# Side-chain preferences of a minibinder against a rhodanese domain-containing protein

A loop proline, just ahead of a strand, marks the site studied here on a rhodanese domain-containing protein from the Bacteroidota/Chlorobiota group. Around it, nonpolar residues mingle with charges of both signs.

Target sequence: MVASQVVQKLEEEGFKVKISDGGIIAYLHHRTPSRAEIVDAVPELKKCPMGRVEEGVLVEFEDNRFLP

Starting minibinder, 77 residues: SNANADIDFATYERLAEEGLDRYEAAGGIIAPSSDSRVIVNAVVADVGRLEGFSDRQKKEFRRFVRVNLKARKMKNQ

Structure prediction before any mutation:
């Protein structure tokens, strides 16, 4: 699965997604998403480290997990 | 702990956040100019000692500390 497919799947599930160096930042409209919600939307992210930013969650991609 | 056991990634995430909280509570400074290697090394050593992490677990855990530190630096601009 490539990064653009991850973004598309998250957006289909109602997340707003911003590109960040080495990953993405995922947002919801009225709250910060949880790791569990992100993984439920895109199970391929279950091994990615995540961190909270102001209103979103930074998801760091593994070096080669999302290459074509 | 079992050196071959996989630790739940949500657990790594929680421990990384707690370790960074402890670093700051002890007077450590997390700012955009801070040396990330110094902070990550300190947190991994602290949490790894408390949890009994193997070298493999510390290496994996380090990734979670690094991403959570990056997130905190974004807040502290």
């Amino acid at each position: 699965m490539v990064a653009s497919q991850v973004v598309q799947k998250l957006e289909e599930e109602g997340f707003k997604v911003k590109i960040s160096d080495g990953g993405i930042i995922a947002y919801l409209h009225h709250r910060t998403p949880s790791r569990a919600e992100i993984v439920d939307a895109v199970p391929e992210l279950k091994k990615c480290p995540m961190g909270r930013v102001e209103e979103g969650v930074l998801v760091e991609f593994e070096d080669n997990r999302f290459l074509p | 702990s079992n050196a071959n056991a996989d630790i739940d990634f949500a657990t790594y995430e929680r421990l990384a956040e707690e370790g960074l909280d402890r670093y700051e509570a002890a007077g450590g400074i997390i700012a955009p100019s801070s040396d990330s290697r110094v902070i990550v090394n300190a947190v991994v050593a602290d949490v790894g000692r408390l949890e009994g992490f193997s070298d493999r677990q510390k290496k994996e855990f380090r990734r979670f500390v690094r991403v959570n530190l990056k997130a905190r630096k974004m807040k502290n601009q």

All structures and effects on binding described here are computed predictions, not measurements.

In the starting design, binder helix 3 runs across the target's Pro49, Met50, Gly51, Val53 and Leu58, while helix 1 reaches its Arg35, Lys46 and Lys47. Each candidate is made from, and compared with, the best design so far.

## 1. F9E/E13I/E17Q

F9E/E13I/E17Q gives a predicted loss and is set aside. Beforehand, binder Phe9 lies against target Lys46 and Lys47, Glu13 forms a salt bridge with target Arg35, and Glu17 grazes target Arg52. The candidate cannot be placed reliably. Removing the charge opposite Arg35 may contribute, but no substitution is isolated.

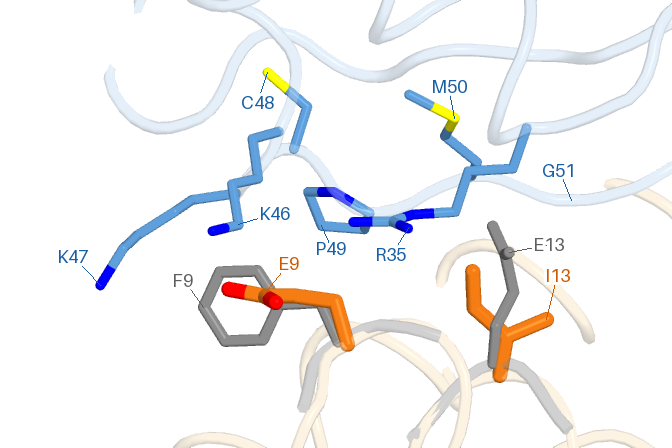
F9E and E13I near target Arg35, Lys46 and Lys47, with old side chains gray, new ones orange and target residues blue. Dashes in these pictures mark polar contacts in a single prediction; some don't hold up in repeat predictions, and the text doesn't count them.

## 2. A71K

A71K brings a predicted loss, so the starting design stands. Binder Ala71, in helix 3, rests on target Gly51, and the lysine variant has no dependable modelled position. Alanine against glycine lets helix and strand approach closely, probably leaving little room for a long, charged chain.

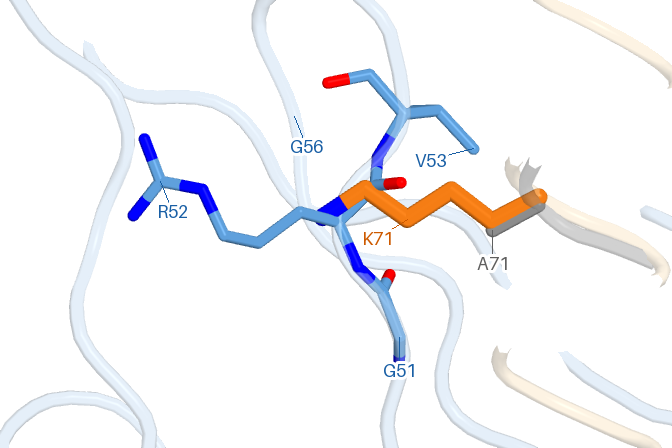
A71K laid onto the earlier design's pose, beside target Gly51, Arg52 and Val53.

## 3. F9P

F9P produces a large predicted gain and becomes the best design so far. Binder Pro9 keeps the contact with target Lys47 but gives up Lys46, and binder Asn68 loses its hydrogen bond to the target's Met50 backbone. These contacts do not explain the gain. Proline often suits the beginning of a helix and may steady helix 1 here.

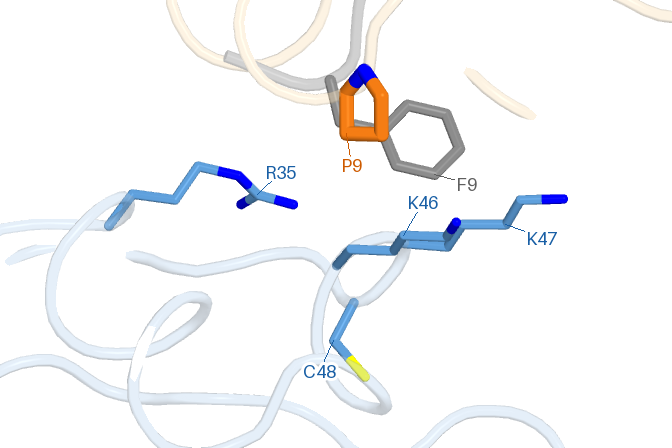
F9P beside target Arg35, Lys46 and Lys47.

## 4. R66L/V67E/K75G

A large predicted loss follows R66L/V67E/K75G, which is dropped. In the parent's helix 3, Arg66 pairs with target Glu60, Val67 nestles among target Pro49, Met50, Leu58 and Glu60, and Lys75 touches target Val53. The new arrangement is uncertain. An acid in that largely nonpolar patch could be costly, as could the missing salt bridge or a glycine in the helix.

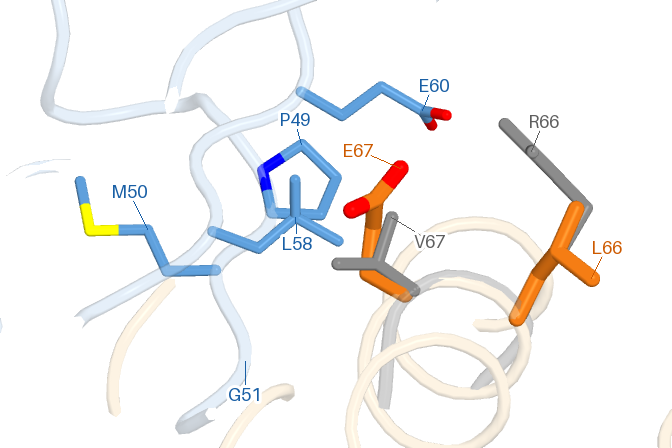
V67E and R66L overlaid on the earlier pose, with target Pro49, Met50, Leu58 and Glu60.

## 5. E13H/K70G/A71E

E13H/K70G/A71E is discarded with a large predicted loss. The binder gives up the Glu13 acid facing target Arg35, the small Ala71 over target Gly51, and Lys70, which hydrogen-bonds to the target's Asp21 backbone and lies along Leu58. No trustworthy complex emerges. Crowding at position 71 would agree with A71K, though any of the substitutions may be responsible.

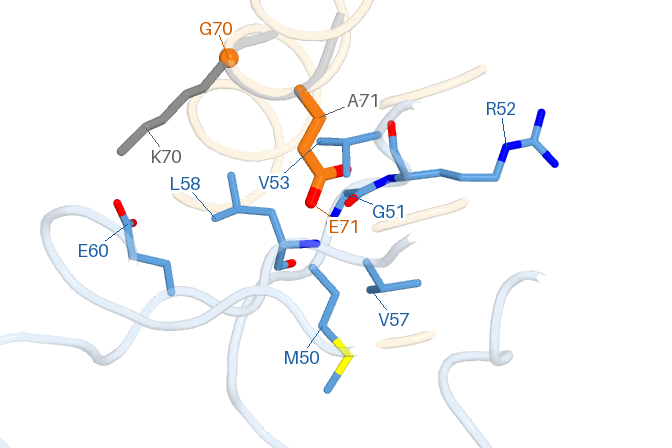
K70G and A71E overlaid on the earlier pose, near target Gly51, Val53 and Leu58.

## 6. P9Q/R63W/R66Y

With P9Q/R63W/R66Y the predicted loss is large, and the F9P design remains in place. Binder Pro9 and its contact with target Lys47 are replaced, while aromatic rings supplant Arg63 and Arg66, the salt-bridge partners of target Glu62 and Glu60. The new contacts cannot be read with confidence, but losing either the proline or the complementary charges could plausibly hurt.

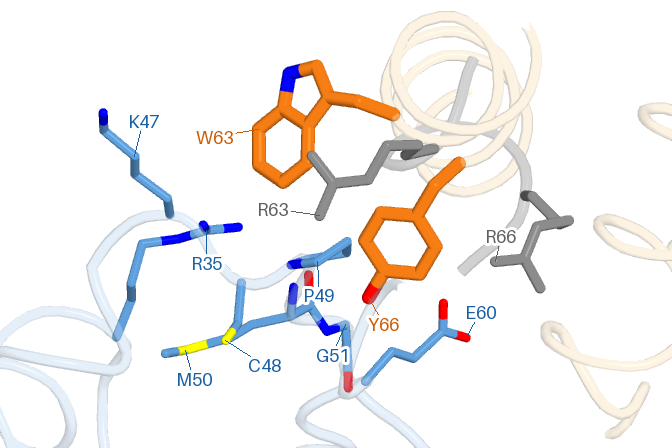
R63W and R66Y with target Pro49, Met50 and Glu60.

## 7. K75R

K75R yields a predicted gain and is carried forward. Binder Lys75 touches only target Val53, whereas arginine keeps that contact, lies against target Arg52 and hydrogen-bonds to its backbone. The broad guanidinium group appears to add enough to outweigh the closeness of like charges.

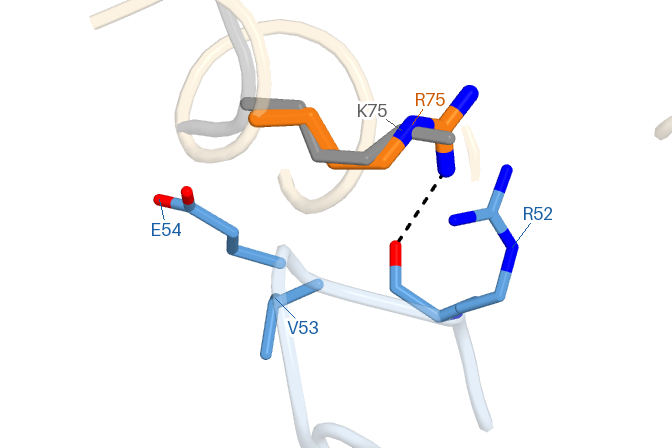
K75R beside target Arg52, Val53 and Glu54.

## 8. M74Y

M74Y results in a large predicted loss, and methionine stays. Binder Met74, in helix 3, rests against target Val53, and tyrosine reaches Leu58 as well. The added contact does not account for the loss. A rigid ring with a polar tip may fit this surface less well than a flexible nonpolar chain.

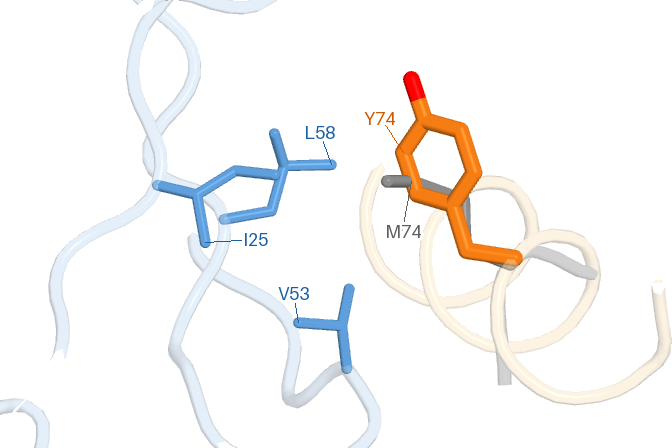
M74Y near target Ile25, Val53 and Leu58.

## 9. D6E

D6E leaves predicted binding essentially unchanged and is not kept. Asp6, in a binder loop, has no lasting target contact, while the longer glutamate forms a salt bridge with target Lys47. Such a peripheral pair may be worth little because water competes for both charges.

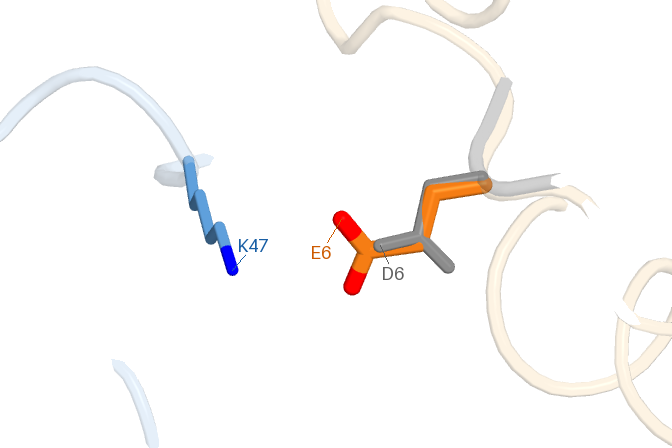
D6E with target Lys47.

## 10. R63M/F64V/M74S

R63M/F64V/M74S incurs a large predicted loss and is set aside. Binder Arg63 and Phe64 previously meet target Pro49, with the arginine also pairing with Glu62 and the ring touching Cys48. Binder Met74 covers target Val53. How the candidate docks is unresolved, but smaller side chains at 64 and 74 probably thin the nonpolar face of helix 3.

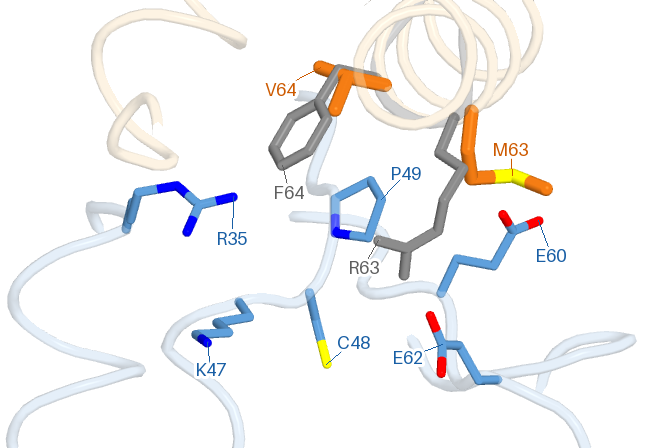
R63M and F64V overlaid on the earlier pose, near target Cys48, Pro49 and Glu62.

## 11. D8E/E13D/R72A

A predicted gain makes D8E/E13D/R72A the best design so far. Binder Asp13 retains the salt bridge that Glu13 makes with target Arg35, and now also touches target Met50 and hydrogen-bonds to its backbone. Elsewhere, binder Glu17 pairs with target Arg52, and binder Asn68 recovers its bond to the Met50 backbone.

Positions 8 and 72 make no persistent target contact before or after. The shorter acid may let helix 1 settle more closely, but indirect effects of the other substitutions cannot be excluded.

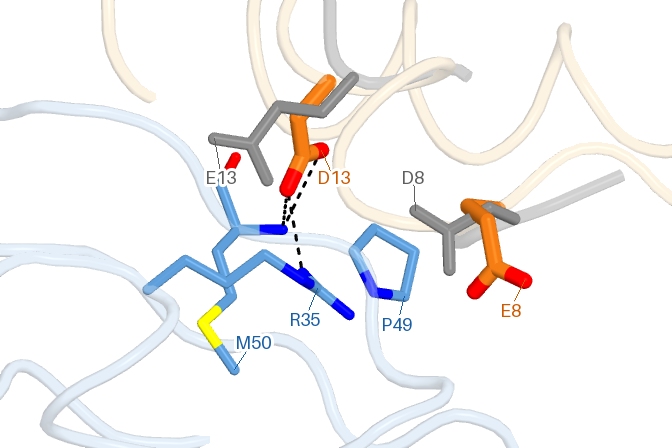
E13D and D8E, with target Arg35, Pro49 and Met50.

## 12. P9T

P9T leads to a predicted loss, so proline is retained. Like proline, binder Thr9 touches target Lys47, and it adds hydrogen bonds to target Arg35 and the Lys46 backbone. Contacts again fail to explain the ranking at this position, suggesting that proline's value lies in its constrained backbone.

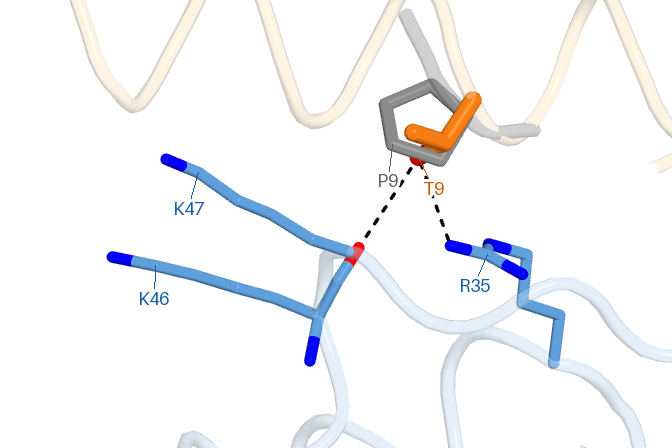
P9T beside target Arg35, Lys46 and Lys47.

## 13. K70R

K70R is roughly neutral in the prediction and is not adopted. Binder Arg70 preserves lysine's contacts with target Leu58 and the Asp21 backbone, while also resting against Asp21 and hydrogen-bonding to Ser20. Either long, basic side chain seems adequate.

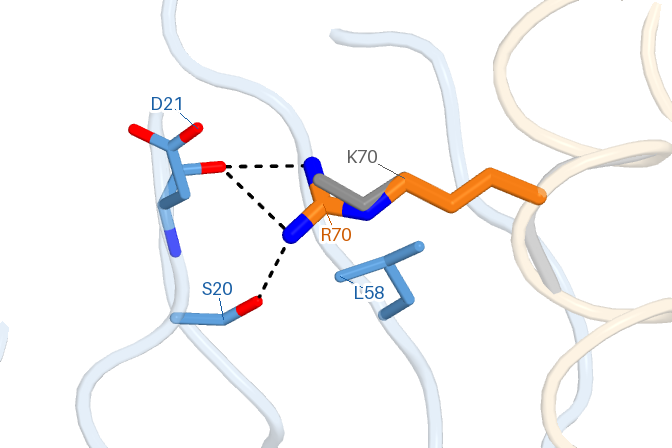
K70R with target Ser20, Asp21 and Leu58.

## 14. R63I/F64I/N68L

For R63I/F64I/N68L the outcome is a large predicted loss, and the candidate is dropped. Binder Arg63 and Phe64 lie against target Pro49 in the parent, and Asn68 bonds to the target's Met50 backbone. The candidate's placement is unreliable. Leucine's side chain cannot make that bond, and branched isoleucines may fit the proline poorly, but these effects cannot be separated.

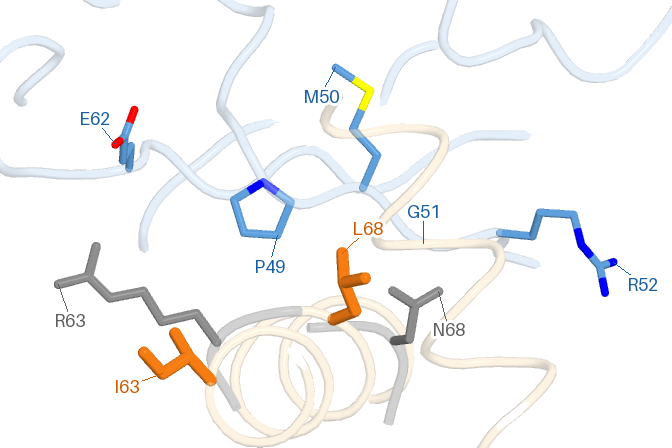
R63I and N68L overlaid on the earlier pose, near target Pro49, Met50 and Glu62.

## 15. N68H

N68H makes no appreciable predicted difference, and asparagine stays. Binder His68 keeps the hydrogen bond to the target's Met50 backbone and also leans on Met50 and Gly51. Binder Arg63 gains contacts with target Phe61 and Glu62, as does Phe64 with target Cys48, while Val67 parts from Met50. The preserved bond may explain why histidine is tolerated.

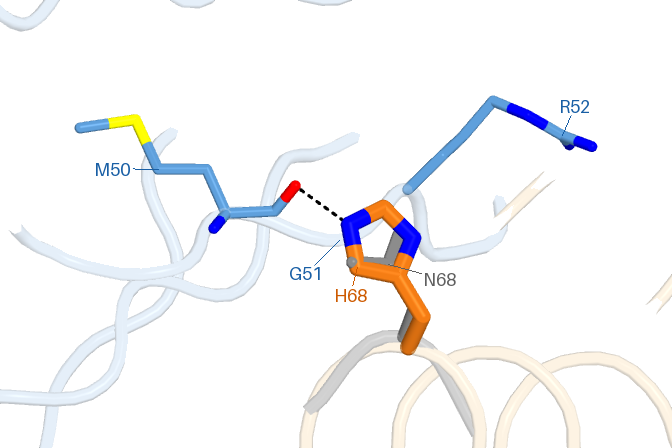
N68H beside target Met50, Gly51 and Arg52.

## 16. N4D

Predicted binding holds level with N4D, which is not carried forward. Neither asparagine nor aspartate at this binder loop position engages the target consistently, so the added charge presumably has little to act on.

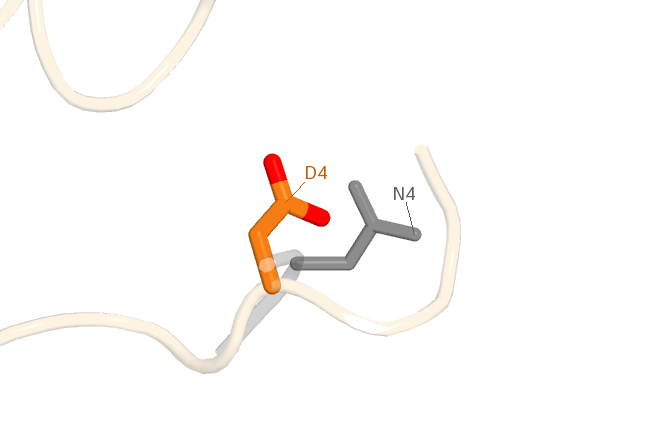
N4D, with no target residue close enough to be drawn.

## What the predictions favor

The best design overall carries D8E/F9P/E13D/R72A/K75R, with a confidently modelled interface and a large predicted gain over the start.

Final sequence: SNANADIEPATYDRLAEEGLDRYEAAGGIIAPSSDSRVIVNAVVADVGRLEGFSDRQKKEFRRFVRVNLKAAKMRNQ

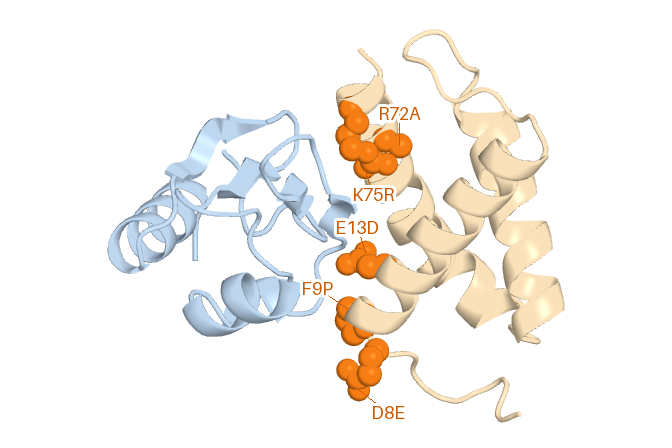
The final complex, with the target pale blue, the binder pale orange and side chains that differ from the start as orange spheres.

The predictions favor a closely fitted, largely nonpolar face on binder helix 3: Arg63 and Phe64 against target Pro49, Val67 among target Pro49, Met50 and Leu58, a small Ala71 over target Gly51, and a flexible Met74 on target Val53. Around this face they favor hydrogen bonds to the target backbone, from asparagine or histidine at 68, lysine or arginine at 70, and arginine at 75. On helix 1, the preferred design has proline at 9 and acids at 13 and 17, facing target Arg35 and Arg52.

Lysine at 71, tyrosine at 74, and phenylalanine or threonine at 9 are individually disfavored. So are the combinations that remove the acid at 13, put a charge at 67 or replace Arg63 together with other interface residues, although the cause within each is uncertain. An extra contact alone is a poor guide to predicted binding at this site.